# Side-chain changes in a nanobody designed against a putative antidote protein

A helical glutamine, with acidic residues on one side and an aromatic and leucine-rich patch on the other, marked the site studied here. The target was a putative addiction module antidote protein from Chlamydiota, possibly a single domain of it, and the binder was a 126-residue nanobody. Every structure and binding outcome was computed, and nothing was measured.

Target sequence: MTKKHRKFTQLLDEYLKDEQFAADFLSQALEEEDFSTFLLSLKDIIRVHGSVKSVAEKAHISRSTIYNLFSENSNPELKTILTLLHAIGYELRVTKKTEAAA

Starting nanobody: QVQLVESGGGLVQAGGSLRLSCAVSGRTSSSYALGWFRQAPGKEREFVATITRRFGITLYADSVKGRFTISRDTAKNMVFLQMNSLKIEDTALYYCAVSSGGGGFEAMLRNTKLYWGQGTQVTVSS

Modelled complex:
């Protein structure tokens, strides 16, 4: 039973090696109502594309700061999120939402 | 409360094709992923494919990649599985699944907090 969960996680990790898939995965997670979904997705990306150690060094923050971001009650500052994304080679862009065509 | 109704199963010869449909009705949380799982006799239920509602991001199990295509119709709240080049080992009860709340794509992949249909039988003969 628990081995099925590990198989699904391994499948996701293989897909996340594709940089475009990973970017789309993060973008979809930002559209979720539950912000914790985005934080979990970011954790997966950090694991696949780097290590907590390497990301902490590049972002100039402690490893414990990164681990605390992924706790259930975390509400990190946007600046921290942007710093982490840049450390792993991602950026956020703001676009104006469009209404459905009339 | 969520209801899922699968259809489109049947008997088909190896190398053939089937298209499964799933109608999703009832109240769901605002974001979710839809997907397909299958269970052969004496085996554990296994992941087949998923698609996210908003961006249409797809992910497939290795055993079906290149042969199966998942799609959805968001206006009709439906999800489909086009199965081509069917093999005897694809024989199984196919279940539609939808996430029950936040966590969407992750919930589908981690097999937590899912609603399930009753399944539709696919039988592939030689």
């Amino acid at each position: 039973m628990t081995k099925k969960h590990r198989k699904f996680t391994q499948l996701l990790d293989e897909y996340l090696k594709d940089e475009q898939f990973a970017a789309d995965f993060l973008s979809q997670a930002l559209e979720e109502e539950d912000f914790s979904t985005f934080l979990l997705s970011l954790k997966d990306i950090i694991r696949v594309h780097g290590s907590v150690k390497s990301v902490a060094e590049k972002a100039h923050i402690s490893r414990s700061t990164i681990y605390n971001l992924f706790s259930e009650n975390s509400n990190p500052e946007l600046k921290t999120i942007l710093t982490l994304l840049h450390a792993i080679g991602y950026e956020l862009r703001v676009t104006k939402k469009t209404e459905a065509a009339a | 409360q969520v209801q899922l109704v699968e259809s489109g199963g049947g008997l088909v010869q190896a190398g053939g094709s089937l298209r499964l449909s799933c109608a999703v009705s009832g109240r769901t949380s605002s974001s979710y992923a839809l997907g397909w799982f299958r269970q052969a006799p004496g085996k554990e239920r296994e992941f087949v494919a998923t698609i996210t509602r908003r961006f249409g991001i797809t992910l497939y199990a290795d055993s079906v990649k290149g042969r199966f295509t998942i799609s959805r119709d968001t206006a009709k709240n439906m999800v489909f599985l086009q199965m081509n080049s069917l093999k005897i080992e694809d024989t199984a009860l196919y279940y539609c699944a939808v996430s029950s709340g936040g966590g969407g794509f992750e919930a589908m992949l981690r097999n937590t907090k899912l609603y399930w249909g009753q399944g539709t039988q696919v039988t592939v003969s030689s």

Numbering runs sequentially along each chain and follows no antibody scheme. Initially, the binder's CDR2 loop lay over that glutamine, target Gln28, while CDR3 reached target Phe21, Phe25, Thr37 and Asp44. Each trial altered the current lead, the best design up to that point, and was compared with it. Changed residues belong to the binder, and their contact partners to the target.

## Trial 1

Tyr32 to Asn, Phe55 to Val, Glu106 to Phe and Leu109 to Ile were combined. Phe55 had rested against target Ser27, Gln28 and Glu31, Glu106 lay near the like-charged Asp44, and Tyr32 and Leu109 grazed Glu32 and Phe8, respectively. Predicted binding was essentially unchanged, and the starting design remained the lead. The variant could not be placed reliably, so its contacts were unknown.

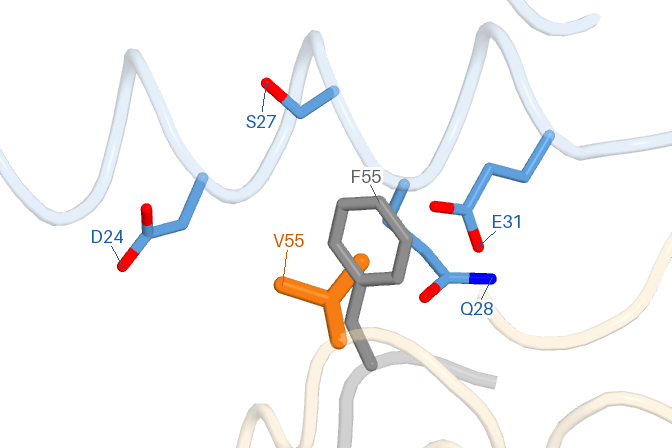
Phe55 to Val beside target Asp24, Ser27, Gln28 and Glu31, with the old side chain gray, the new one orange and target residues blue. Only one of the repeated predictions is pictured each time, with dashes for its possible hydrogen bonds; the discussion ignores those that don't recur across predictions.

## Trial 2

Phe55 to Arg replaced the CDR2 ring lying against target Ser27, Gln28 and Glu31. This was predicted to strengthen binding and was carried forward. Arginine preserved that packing and a backbone hydrogen bond to Gln28 while adding a salt bridge to Glu31. A long, positive side chain probably suited this acidic helix face better than a neutral ring.

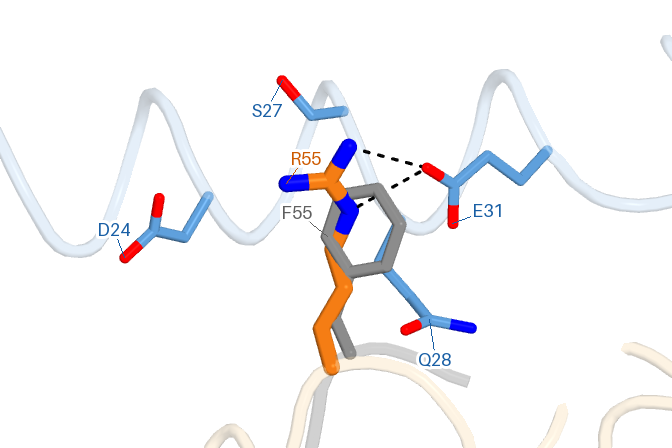
Phe55 to Arg near target Asp24, Ser27, Gln28 and Glu31.

## Trial 3

Arg110 to Gly and Asn111 to Asp altered CDR3, where the arginine had hydrogen-bonded to target His5 and the asparagine brushed Lys4. The calculation favored the pair, which entered the lead. Neither new residue held a lasting contact, but the binder shifted, and its Tyr32 gained a hydrogen bond to target Gln28 and packing against Thr37. The benefit may have come from this repositioning.

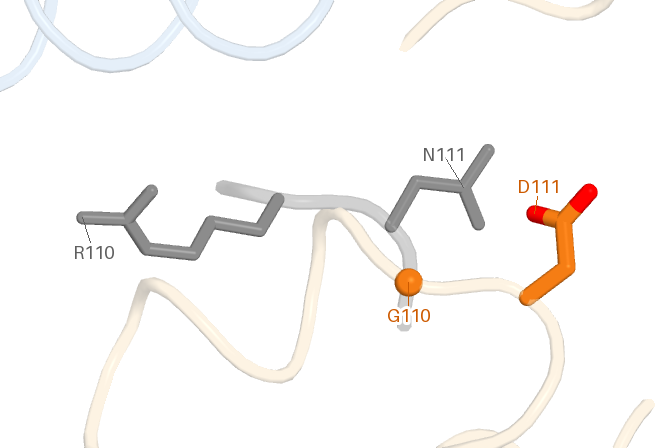
Arg110 to Gly and Asn111 to Asp, with the old binder laid onto the new pose and no target residue close enough to draw.

## Trial 4

Ile57 to Val accompanied Gly102 to Pro. Ile57 had been seated against target Phe21, Asp24 and Gln28, while Gly102 skimmed Asp34 and Thr37. The combination was predicted to impair binding and was dropped. Proline leaned on Asp34, but valine fell short of Gln28, and binder Tyr32 lost its hydrogen bond there. Looser packing around the glutamine was a plausible cause.

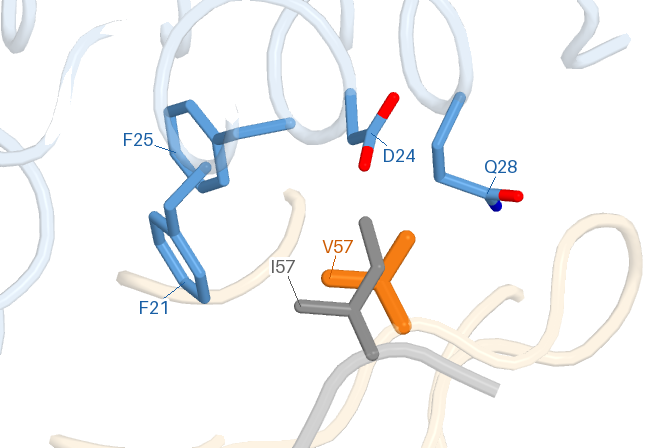
Ile57 to Val among target Phe21, Asp24, Phe25 and Gln28.

## Trial 5

Gly104 to Asp and Phe105 to Tyr were introduced in CDR3. The glycine had lightly touched target Thr37, and the phenylalanine nestled against Phe8, Leu12 and Phe25. The calculation strongly disfavored this variant, and the lead stood. No dependable pose emerged. Either an added charge or a hydroxyl could have been costly beside this hydrophobic patch.

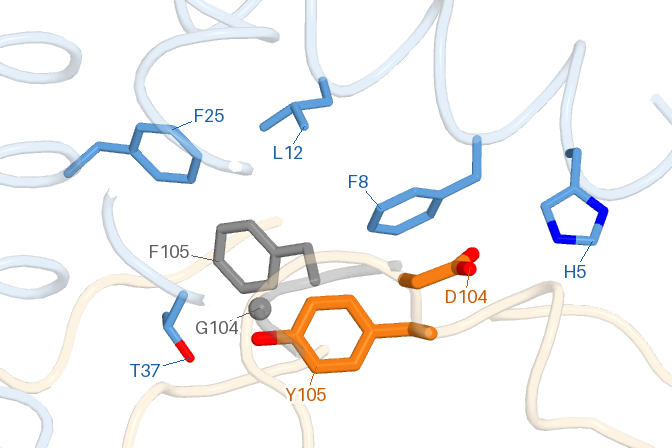
Phe105 to Tyr and Gly104 to Asp, laid onto the earlier pose, with target His5, Phe8, Leu12, Phe25 and Thr37.

## Trial 6

Tyr32 to Ser removed a CDR1 ring that hydrogen-bonded to target Gln28 and also contacted Glu32 and Thr37. The change was predicted to weaken binding and was not kept. Serine made no persistent contact, apparently being too short. Binder Thr52 also lost its hydrogen bond to Gln28, and Arg54 its salt bridge to target Glu32.

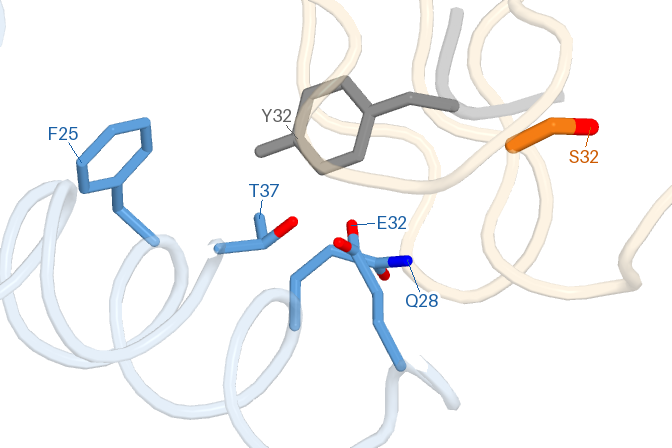
Tyr32 to Ser facing target Phe25, Gln28, Glu32 and Thr37.

## Trial 7

Tyr32 to Asn, Ala33 to Val, Thr52 to Ser and Ile57 to Val were made together. Tyr32, Thr52 and Ile57 had all touched target Gln28, whereas Ala33 had no regular partner. The calculation was indifferent, leaving the lead in place. In a shifted pose, Asn32 hydrogen-bonded to target Glu32, while Ser52 touched Gln28 without a hydrogen bond and Val57 missed it. The new bond may have offset such losses.

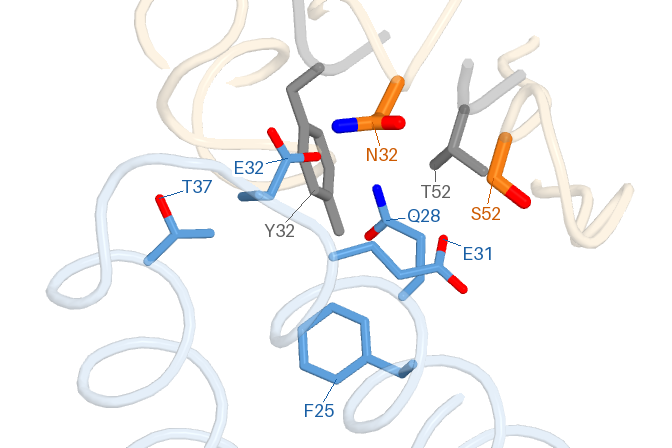
Tyr32 to Asn and Thr52 to Ser with target Phe25, Gln28, Glu31, Glu32 and Thr37.

## Trial 8

Thr52 to Arg enlarged a CDR2 residue that sat against target Gln28 and hydrogen-bonded to it. It was predicted to impair binding severely and was discarded. The complex had no trustworthy arrangement. Despite the nearby acids, this position probably lacked room for arginine.

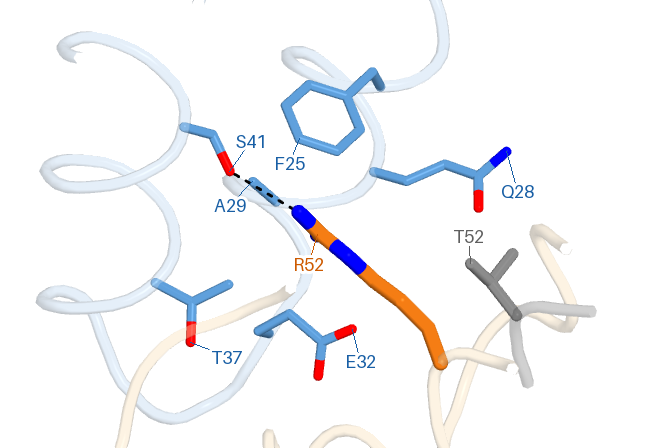
Thr52 to Arg near target Phe25, Gln28, Ala29, Glu32, Thr37 and Ser41.

## Trial 9

Ile57 to Val was tested alone, trimming the side chain that spanned target Phe21, Asp24 and Gln28. The calculation disfavored it, so isoleucine stayed. Valine again missed Gln28, and binder Tyr32 again lost its hydrogen bond to that residue. One carbon of reach appeared to matter, although accompanying changes may have masked this in trial 7.

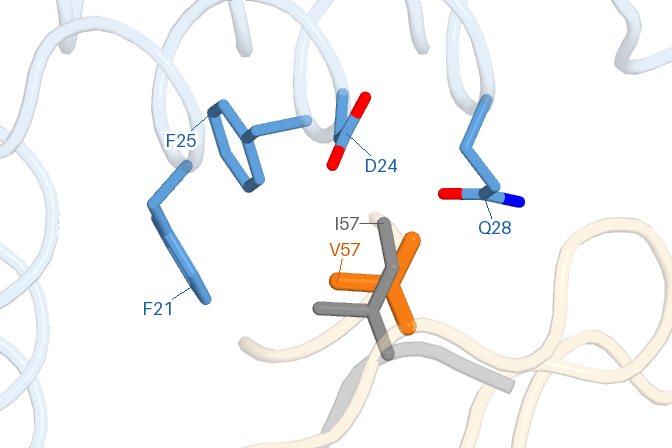
Ile57 to Val alongside target Phe21, Asp24, Phe25 and Gln28.

## Trial 10

Arg55 to Phe restored the original residue where arginine now formed salt bridges with target Asp24 and Glu31. The reversal was predicted to weaken binding greatly, and arginine was retained. The ring packed against Ser27, Gln28 and Glu31 but could not pair with the acids, and binder Arg54 lost its bridge to target Glu32. Together with trial 2, this pointed to charge as arginine's advantage.

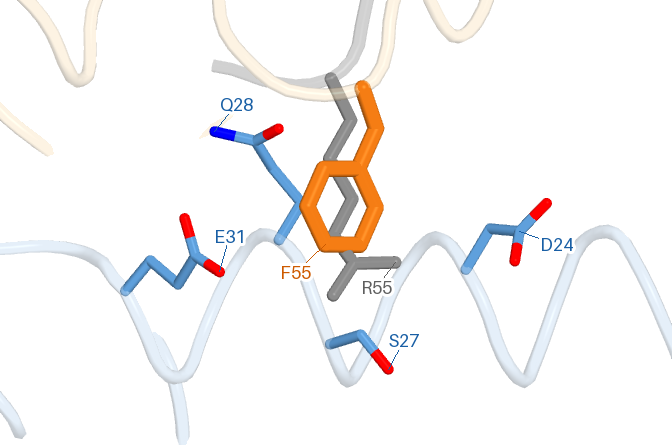
Arg55 to Phe beside target Asp24, Ser27, Gln28 and Glu31.

## Trial 11

Gly56 to Ser, Thr58 to Leu, Gly103 to Val and Phe105 to Tyr were combined. Gly56 had grazed target Gln28, and Thr58 skimmed Tyr15 and Phe21. The Gly103 backbone hydrogen-bonded to Thr37, and Phe105 met Phe8, Leu12 and Phe25. The set was heavily disfavored by the calculation and abandoned. Its placement was uncertain. Replacing the glycines may have strained the loops, and Tyr105 recurred from trial 5, but no change was isolated.

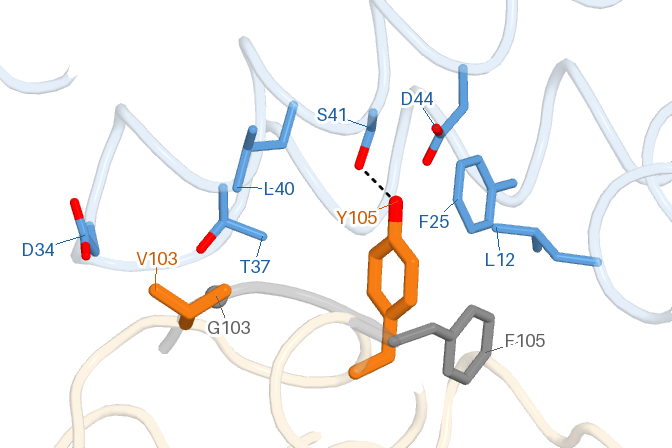
Phe105 to Tyr and Gly103 to Val with target Leu12, Phe25, Asp34, Thr37, Leu40, Ser41 and Asp44.

## Trial 12

Thr52 to Ser was joined by Gly102 to Pro, Glu106 to Tyr and Ala107 to Ser. Thr52 had hydrogen-bonded to target Gln28, Gly102 brushed Asp34 and Thr37, Glu106 faced the acidic Asp44, and Ala107 lacked a steady partner. Together they were predicted to improve binding, and all four joined the lead.

Tyr106 packed against target Leu12, Phe25, Thr37 and Leu40 and hydrogen-bonded to Asp44. Ser52 kept the bond to Gln28, although binder Tyr32 lost its own, while Pro102 and Ser107 made little or no contact. Exchanging charge repulsion for aromatic packing and a hydrogen bond was the likeliest explanation, though it was not tested separately.

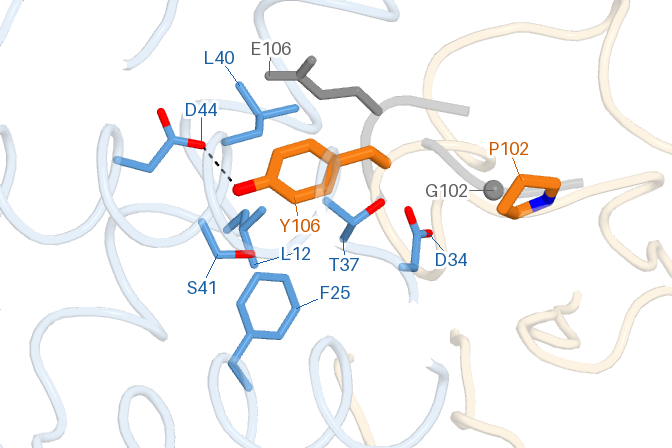
Glu106 to Tyr and Gly102 to Pro with target Leu12, Phe25, Asp34, Thr37, Leu40, Ser41 and Asp44.

## Trial 13

Ile57 to Met lengthened the residue resting on target Phe21, Asp24 and Gln28. The calculation saw little difference, and the lead kept isoleucine. Methionine preserved those contacts and added Phe25, while binder Tyr106 stopped packing against Asp44. Either hydrophobic side chain seemed long enough here.

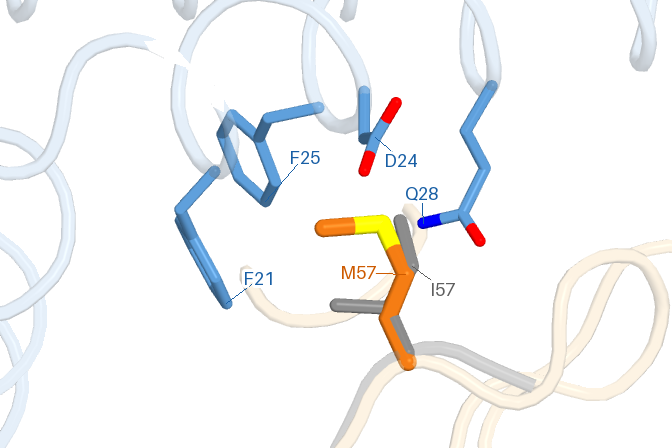
Ile57 to Met among target Phe21, Asp24, Phe25 and Gln28.

## Trial 14

Arg53 to Trp in CDR2 and Ser99 to Pro in CDR3 replaced residues with no sustained target contact. The pair was predicted to strengthen binding and became part of the lead. Neither replacement engaged the target consistently, but binder Tyr32 regained packing against target Gln28 and Glu32 and hydrogen-bonded to Asp34. An indirect effect on loop shape was possible, although the contacts did not establish a cause.

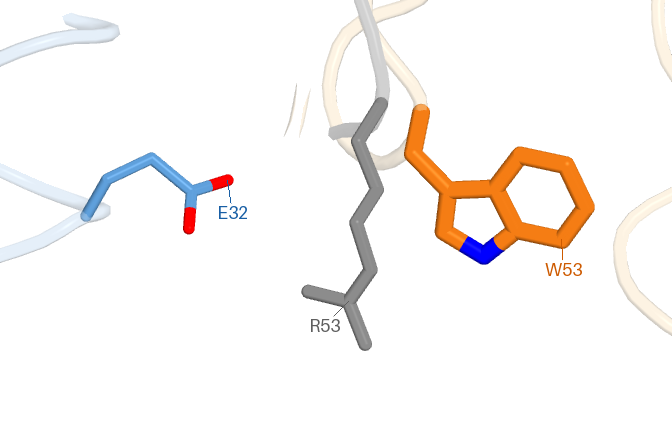
Arg53 to Trp near target Glu32.

## Trial 15

Tyr106 to Lys was paired with Asp111 to Val. The tyrosine had contacted target Phe8, Leu12, Phe25, Thr37, Leu40 and Ser41 and hydrogen-bonded to Asp44, whereas Asp111 had no stable partner. The calculation disfavored the variant, which was set aside. Lysine formed a salt bridge with Asp44 but packed only against Phe25, and valine touched His5. Binder Tyr32 also lost Gln28 and Asp34. The new charge pairing probably could not compensate for the lost packing.

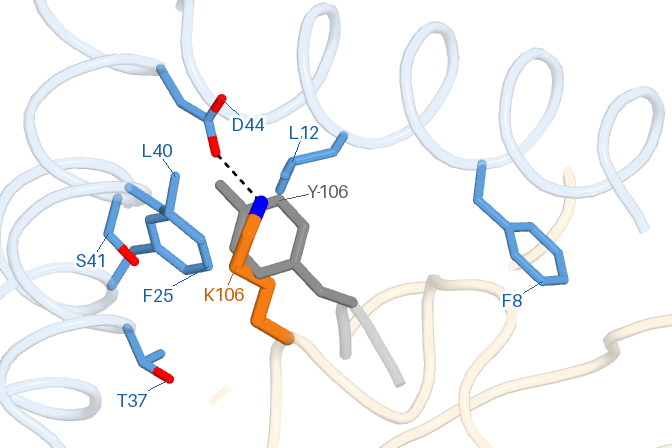
Tyr106 to Lys surrounded by target Phe8, Leu12, Phe25, Thr37, Leu40, Ser41 and Asp44.

## Trial 16

Phe105 to Asp replaced the ring lying against target Phe25. It was predicted to impair binding sharply, and phenylalanine remained. No credible pose was obtained. A carboxylate probably could neither replace the aromatic contact nor be comfortably buried there.

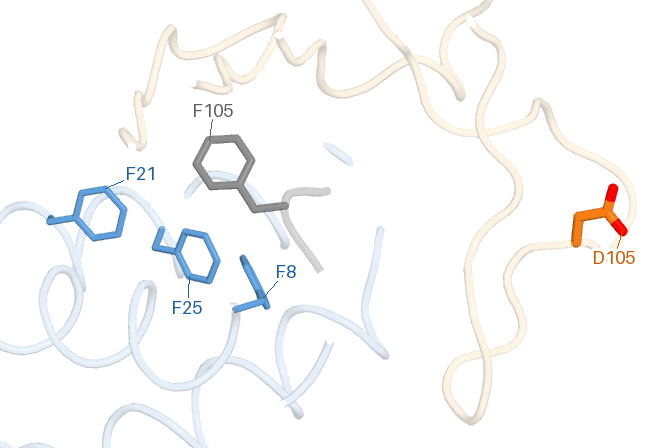
Phe105 to Asp, laid onto the earlier pose, with target Phe8, Phe21 and Phe25.

## The final design

The best design was that of trial 14, which accumulated the changes of trials 2, 3, 12 and 14. It was predicted to bind far more strongly than the starting nanobody, and its interface was modelled with confidence.

Final sequence: QVQLVESGGGLVQAGGSLRLSCAVSGRTSSSYALGWFRQAPGKEREFVATISWRRGITLYADSVKGRFTISRDTAKNMVFLQMNSLKIEDTALYYCAVPSGPGGFYSMLGDTKLYWGQGTQVTVSS

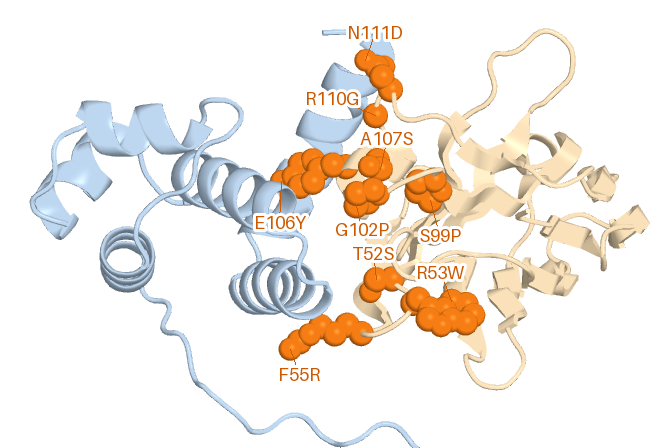
The whole final complex, with the target pale blue, the binder pale orange and side chains differing from the start as orange spheres.

## What the predictions favored

Around target Gln28, the predictions favored a small hydroxyl-bearing residue at binder position 52, isoleucine or methionine at 57, and tyrosine over serine at 32. Arginine at 55 suited the acidic face formed by target Asp24 and Glu31.

On the hydrophobic patch, they favored phenylalanine at binder position 105, against target Phe25. The favored designs later carried tyrosine at 106, its ring among target Phe8, Leu12, Phe25 and Leu40 and its hydroxyl able to meet Asp44. Binder Phe47, Leu59, Tyr60 and Lys65 covered target Leu11, Leu12 and Tyr15, but were never varied.

The clearest changes to avoid were arginine at 52, phenylalanine at 55, aspartate at 105, valine alone at 57 and serine at 32. Tyrosine at 105, lysine at 106 and replacements of Gly56, Gly103 or Gly104 were disfavored only within combinations, so their individual effects remained uncertain.